# A nanobody against a transglutaminase-like domain

The target is a transglutaminase-like domain-containing protein from an Alphaproteobacteria bacterium, and the binder is a 112-residue nanobody. Nothing here was made or assayed, so every structure and binding effect is a prediction.

Target sequence: MPVQPTIGRMSLSEAQAYLNGGLVGLDVFQLREGVPPISEALRSGRLRYERRDEEEHWKNIREIWADGFGDCEDLASAIAAELIFFRGHRAELRLFRVRPGLVHAVAVDLTTGEVYDPSRTGGMGAP

Starting design: EVQLVESGGGLVQAGGSLRLSCVASGIISDNPVMAWYRQPPGNERDWVATIFYDDGIYADSVKGRFTVSRDNAKNTLYLQMNSLEPEDTATYYCWDTDNKIWGQGTLVTVSS

Computed backbone of the complex, before any changes:
Amino acid sequence: MPVQPTIGRMSLSEAQAYLNGGLVGLDVFQLREGVPPISEALRSGRLRYERRDEEEHWKNIREIWADGFGDCEDLASAIAAELIFFRGHRAELRLFRVRPGLVHAVAVDLTTGEVYDPSRTGGMGAP
Amino acid sequence: EVQLVESGGGLVQAGGSLRLSCVASGIISDNPVMAWYRQPPGNERDWVATIFYDDGIYADSVKGRFTVSRDNAKNTLYLQMNSLEPEDTATYYCWDTDNKIWGQGTLVTVSS
């Protein structure tokens, strides 16, 4: 697996840039190679949202399938990649601070304005 | 049960400014994801801006000219529109993503 930067040493803006420039791009590549999209599986409960605050590794789509779950960054990156690859839309991951010590990630469809929040419902990630 | 009412539209000269308001009433979720859309005459509804928490996200056509914000104490969503152009002429709608509710719209006409 590729080496990722240490999460705790980046600003929020730097982490967002890294995820959009790296992980989202890798997820698009994996979708192009035939790795199944996660949106339907997340909606159906076959894949789960799980918060793992101590984890220093962001999962790509293959890893999400292998583990059966992802956190908000993992899932939002995958959803953004699906919007890019299957819909041809401009899309990205956006990070924001919910409160001190808590960061959340969503996928944003920049073509339609839709926001996909992996934590709000199990089916939220299915366009 | 949630209702959205837009206001602030009107006639303005190109280069001018307007501020739109959208007042939400009823049972409102904490920090709702809200958006502005617009429908130009005879055309489909287009996305303008989305807000979640304090972060605004903008369509390319309005970036740098429009600012979305909100006042949670008043349950009001705002759209500040600067440097208006005739192509901004449209009925502007506010949208509550969680409840999937549209407001009635407010007309903005930008004259040359």

Numbering runs sequentially along each chain, not by an antibody scheme. The starting design lays CDR2 across the target's strands: binder F52 rests on target F96, V106 and V115, binder Y53 on target F96 and V98, and binder I57 on target V108. Binder Y37 and T50 hydrogen-bond to the target backbone at T112 and G113, respectively, while binder W47 covers target L110, T112 and G113. Binder D60 and D98 form salt bridges with target R90 and R120, respectively.

Each mutant is built on and compared with the incumbent, the best design so far.

## CDR2 against the target's strands

T50S is predicted to bind much more weakly than the starting design. The threonine hydrogen-bonds to the backbone of target G113, whereas the mutant has no reliable placement on the target. Serine keeps the hydroxyl, so the missing methyl may matter for packing or for orienting that bond.

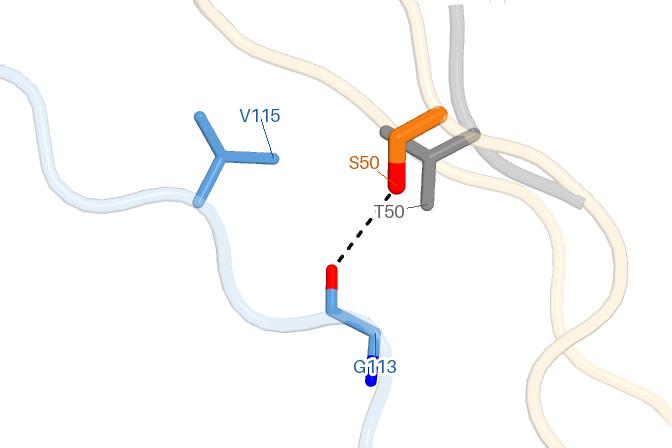
T50S beside target G113 and V115, with the old side chain in gray, the new one in orange and target residues in blue. The close-ups each come from a single predicted structure, whose polar contacts are dashed; the text counts only contacts that most of the models share.

For Y53R, the prediction is weaker binding. Tyrosine lies against both target F96 and V98, but arginine reaches only F96. A flexible, charged chain probably covers this nonpolar patch less well than a ring.

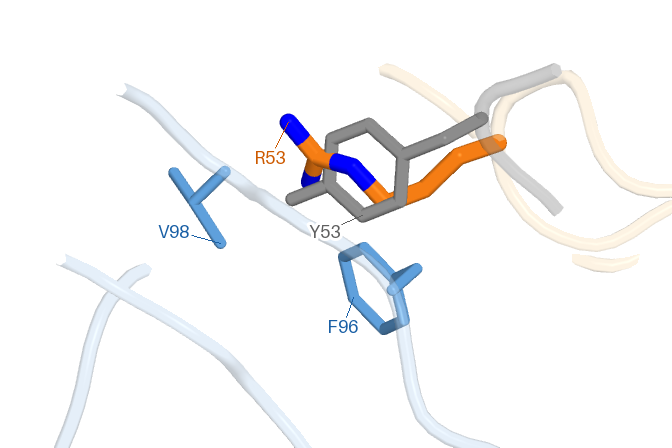
Y53R with target F96 and V98.

F52K is predicted to bind far more weakly, and the complex no longer takes a definite shape. The phenylalanine sits among target F96, V106 and V115. Lysine would bring a charge into this greasy cluster with no obvious partner, a likely source of the penalty.

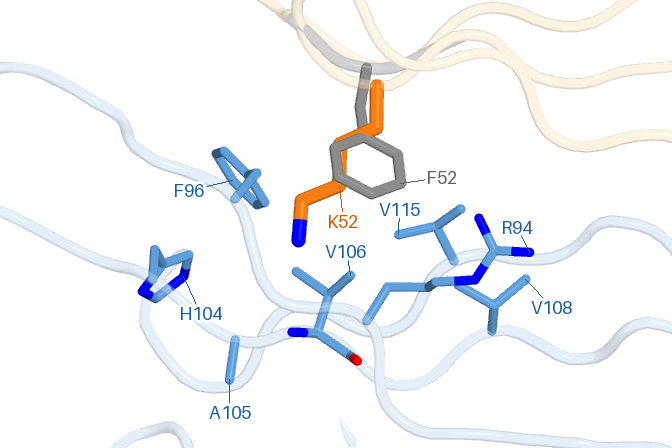
F52K, laid onto the earlier design's pose, among target residues including F96, V106 and V115.

T50A+Y53G+D98N is also expected to bind much more weakly. Together the swaps remove the hydroxyl that bonds to target G113, the ring on target F96 and V98, and the CDR3 charge paired with target R120. No dependable pose remains, and the loss cannot be assigned to one swap.

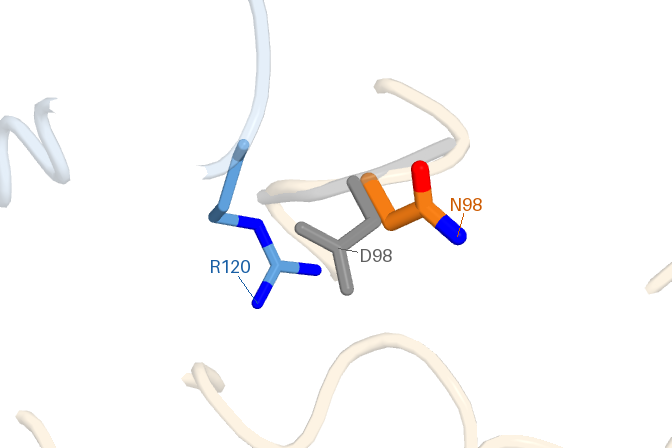
D98N, laid onto the earlier design's pose, near target R120.

## The CDR2 turn and its flanks

D55Y is predicted to bind much more tightly. The short aspartate only grazes target L95 and F96, while tyrosine packs against F96 and hydrogen-bonds to the backbone of target R97. Extra reach seems to turn a marginal position into a working contact. This mutant becomes the incumbent.

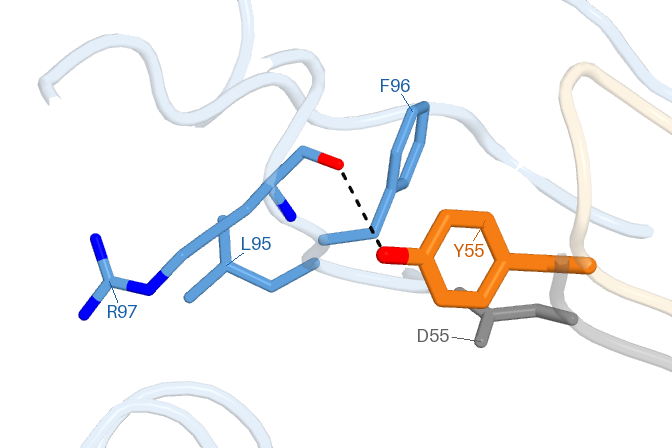
D55Y beside target L95, F96 and R97.

With I57M, predicted binding is far weaker. Isoleucine nestles against target V108 and L110, and the methionine version finds no convincing position. Both side chains are hydrophobic, which suggests that isoleucine's compact, branched shape matters here.

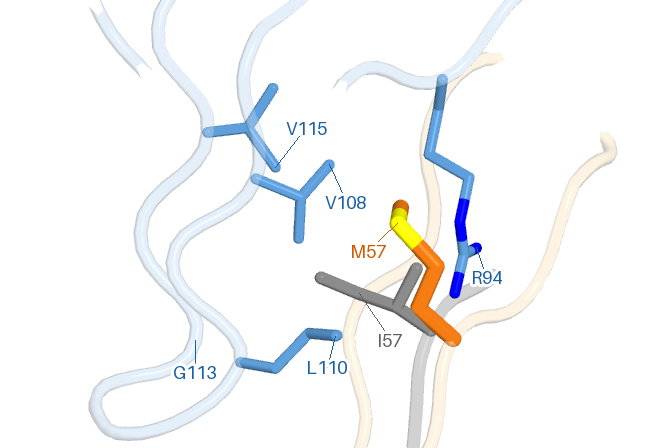
I57M near target V108, L110 and V115.

Y53K+Y55M+G56E is predicted to bind much more weakly, with no settled docking. Both tyrosine rings on target F96 go, and a glutamate replaces a glycine that only brushes target R94. Lost packing or a strained turn could be responsible, but the swaps are not separated.

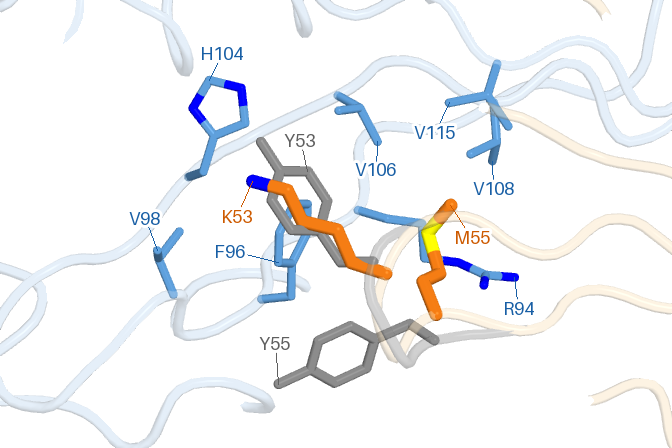
Y55M and Y53K with target residues including R94, F96 and V98.

The Y53W mutant is expected to bind more weakly. Tryptophan keeps the contacts with target F96 and V98 and adds target H104, and binder I57 now touches target G113. However, binder Y37 loses its hydrogen bond to the backbone of target T112, and binder D98 leaves target M124. The larger ring may shift the whole nanobody, so that a local gain costs contacts elsewhere.

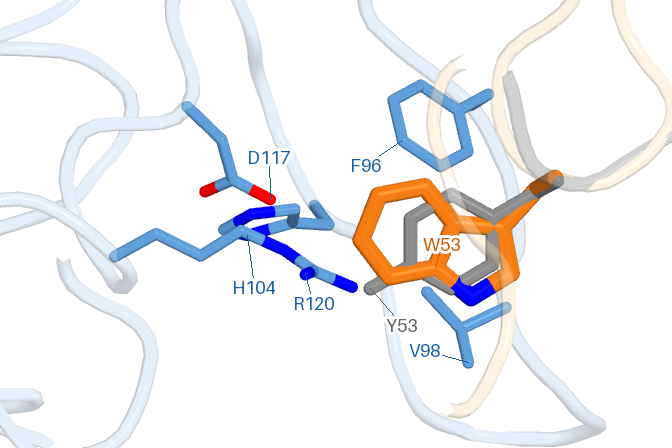
Y53W with target residues including F96, V98 and H104.

F52W+Y53R+D98S gives much weaker predicted binding and no trustworthy pose. It enlarges the ring enclosed by target R94, F96, V106, V108 and V115, and removes the acid facing target R120. Y53R was already unfavorable alone in the starting design, but each swap's share here is unknown.

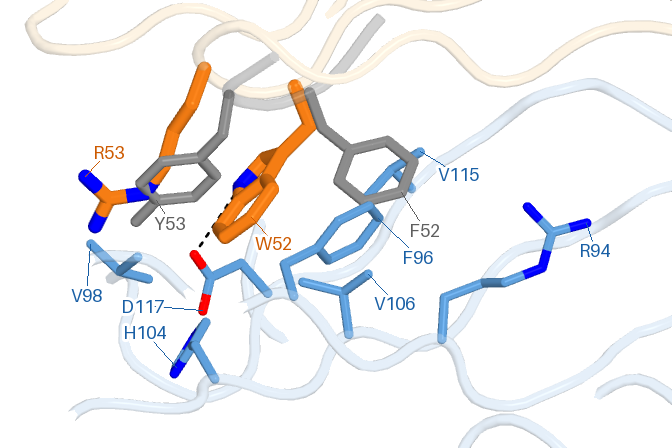
F52W and Y53R among target residues including F96, V98, V106 and V115.

Y55Q+I57F+D98T is likewise predicted to bind far more weakly, and its placement is uncertain. It gives up a ring on target F96, puts a bulkier group against target V108 and L110, and drops the salt bridge to target R120. Any of these could contribute.

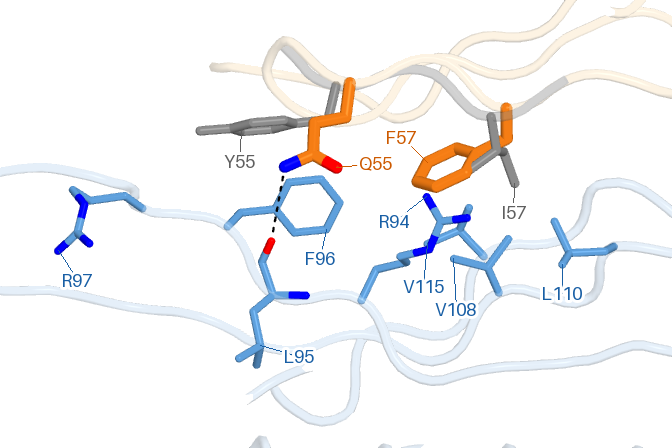
I57F and Y55Q near target residues including F96, R97, V108 and L110.

F52I is predicted to bind about as tightly as the incumbent. Isoleucine keeps target F96 and touches target D117, but gives up target R94, V106, V108 and V115. Binder V33 and I57 lose target V115 and L110, respectively. Meanwhile binder Y55 trades its bond to the target R97 backbone for packing and a hydrogen bond with target R94. That rearrangement may compensate, but the swap is not kept.

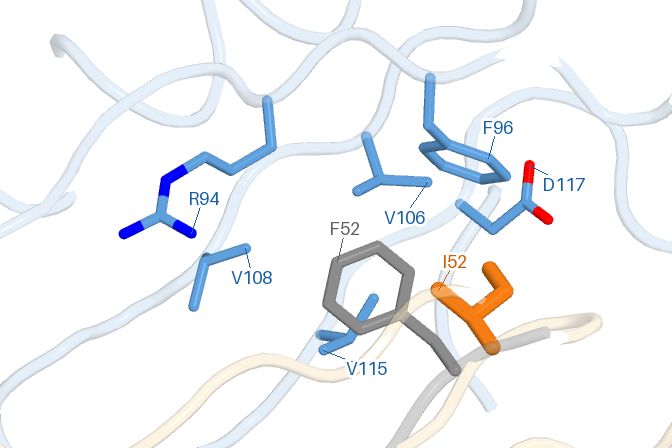
F52I with target residues including F96, V106, V115 and D117.

## CDR1 and the neighboring loops

V33I, in CDR1, is predicted to bind more tightly. Both residues pack against target V115, and in the mutant binder Y53 also reaches target H104. The added carbon plausibly fills space and helps seat the adjacent CDR2. The incumbent now carries V33I+D55Y.

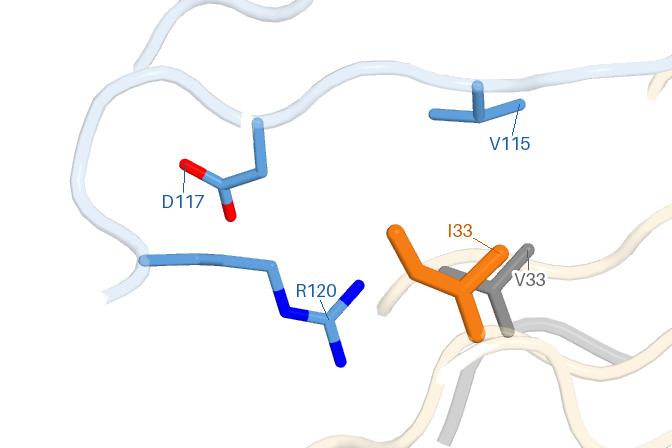
V33I beside target V115, D117 and R120.

N31G leaves predicted binding essentially unchanged. Asparagine and glycine both merely skim target R120, so this side chain seems to contribute little. The incumbent keeps N31.

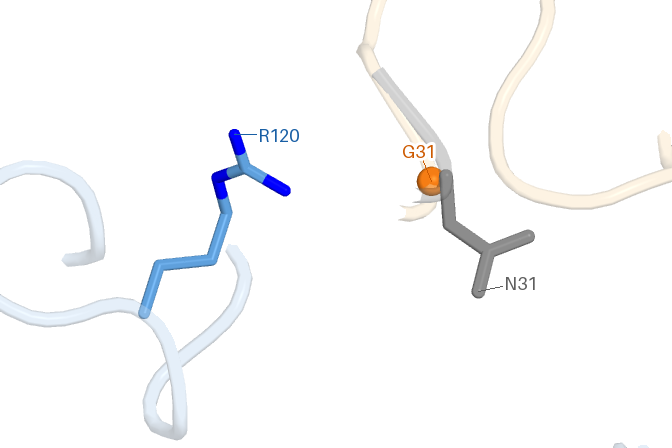
N31G near target R120.

For I57P, much weaker binding is predicted, with no well-defined complex. Isoleucine here contacts target V108, L110 and G113. Proline has less reach and constrains the backbone, and, like methionine, it probably cannot reproduce the branched fit.

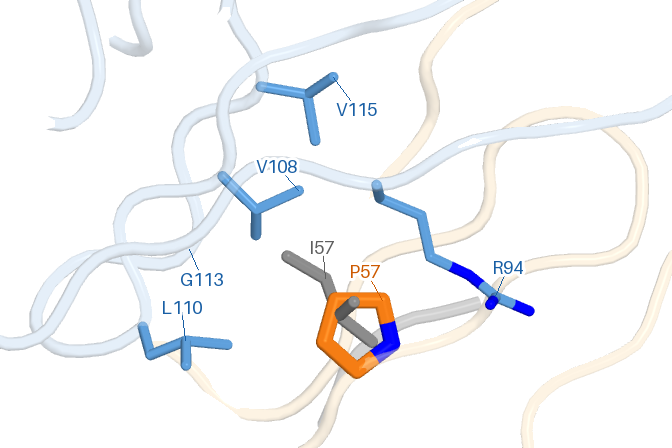
I57P near target residues including V108, L110 and G113.

S29D+P32S+Y55E is expected to bind about as well as the incumbent. The two CDR1 positions go from glancing contact with target R120 to no lasting contact. Glutamate 55 still packs on target F96 but lacks the bond to the target R97 backbone, and binder F52 slips off target R94. A ring at 55 thus appears dispensable in this combination. None of these swaps is carried forward from this mutant.

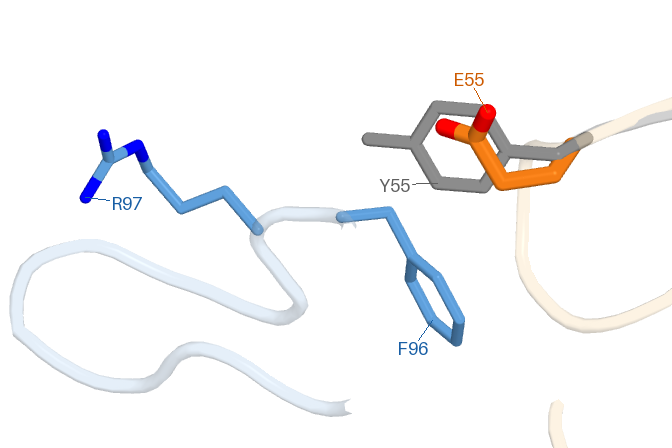
Y55E beside target F96 and R97.

F52I, now on the incumbent containing I33, is predicted to bind much more weakly. The ring's packing on target R94, F96, V106, V108 and V115 gives way to no reliable pose at all. The same swap was neutral alongside V33, so its effect seems to depend on the background. Perhaps I33 hinders the earlier rearrangement, though the contacts do not show this.

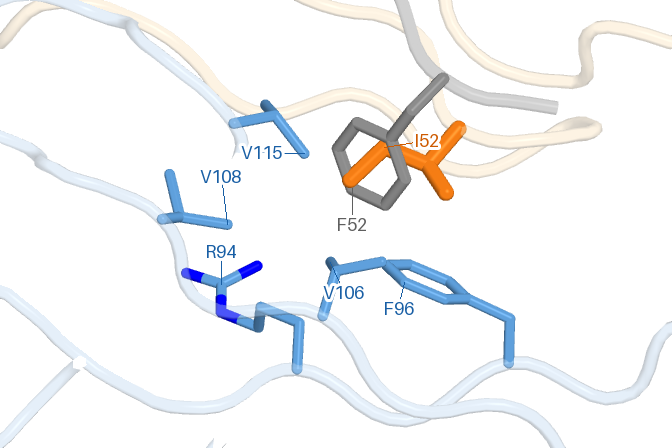
F52I among target R94, F96, V106, V108 and V115.

Y55E+G56A+T97S is predicted to bind more tightly. Glutamate 55 loses the bond to the target R97 backbone, but stays on target F96 and forms a salt bridge with target R94. Alanine 56, like glycine, hardly meets R94. In CDR3, serine 97 hydrogen-bonds to target E114, where threonine had no steady contact. The new polar links may explain the gain, but no swap earns it alone, and Y55E made no such bridge in its earlier combination. All three swaps enter the incumbent.

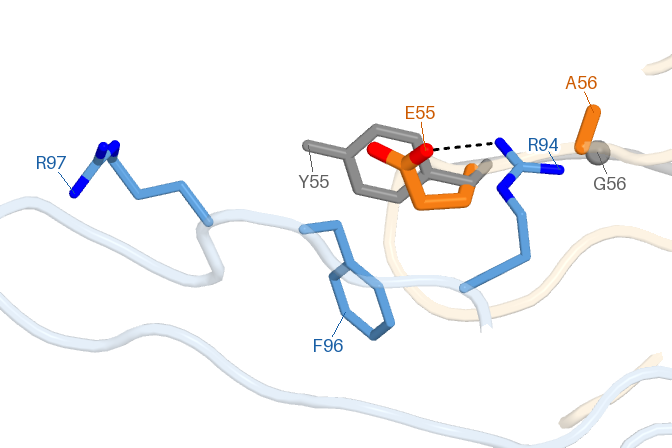
Y55E and G56A beside target R94, F96 and R97.

## The assembled interface

The best design overall differs from the start by V33I+D55E+G56A+T97S. It is predicted to bind much more tightly than the starting design, with a confidently modelled interface.

Final design: EVQLVESGGGLVQAGGSLRLSCVASGIISDNPIMAWYRQPPGNERDWVATIFYDEAIYADSVKGRFTVSRDNAKNTLYLQMNSLEPEDTATYYCWDSDNKIWGQGTLVTVSS

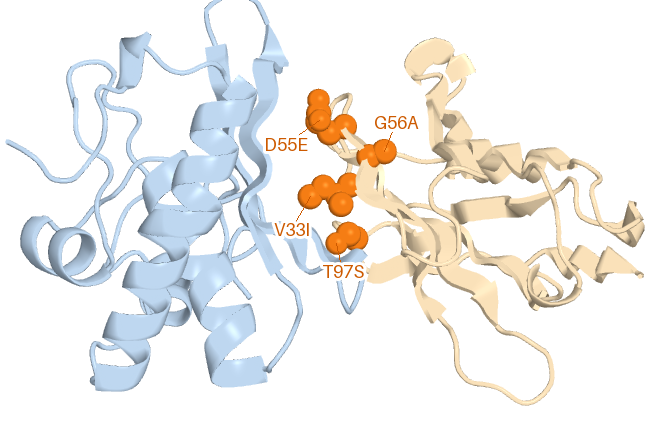
The final complex, with the target in pale blue, the binder in pale orange and side chains that differ from the start as orange spheres.

## What this target wants

The predictions favor closely fitted hydrophobic side chains on the target's strands. Binder 52 is most dependable as phenylalanine, spanning target F96, V106, V108 and V115. Binder 53 prefers tyrosine to arginine or tryptophan, and in the final design it covers target F96, V98 and H104 and hydrogen-bonds to target D117. Isoleucine suits binder 57, against target V108 and L110, and binder 33, against target V115 and R120. Threonine at binder 50 both bonds to the target G113 backbone and packs on target V115.

Around this core, the predictions favor a side chain at binder 55 long enough to reach target F96 and make a polar link: tyrosine, or glutamate in the company of A56 and S97. The final design also keeps binder D60 and D98 paired with target R90 and R120, and binder Y37 and W47 on the stretch around target T112, though none of these was varied alone.

The predictions argue against positive charge at binder 52 or 53, extra bulk at 53, trimming T50 and reshaping I57. Even conservative swaps can be costly in this core, and a swap tolerated in one background needs checking again in the next.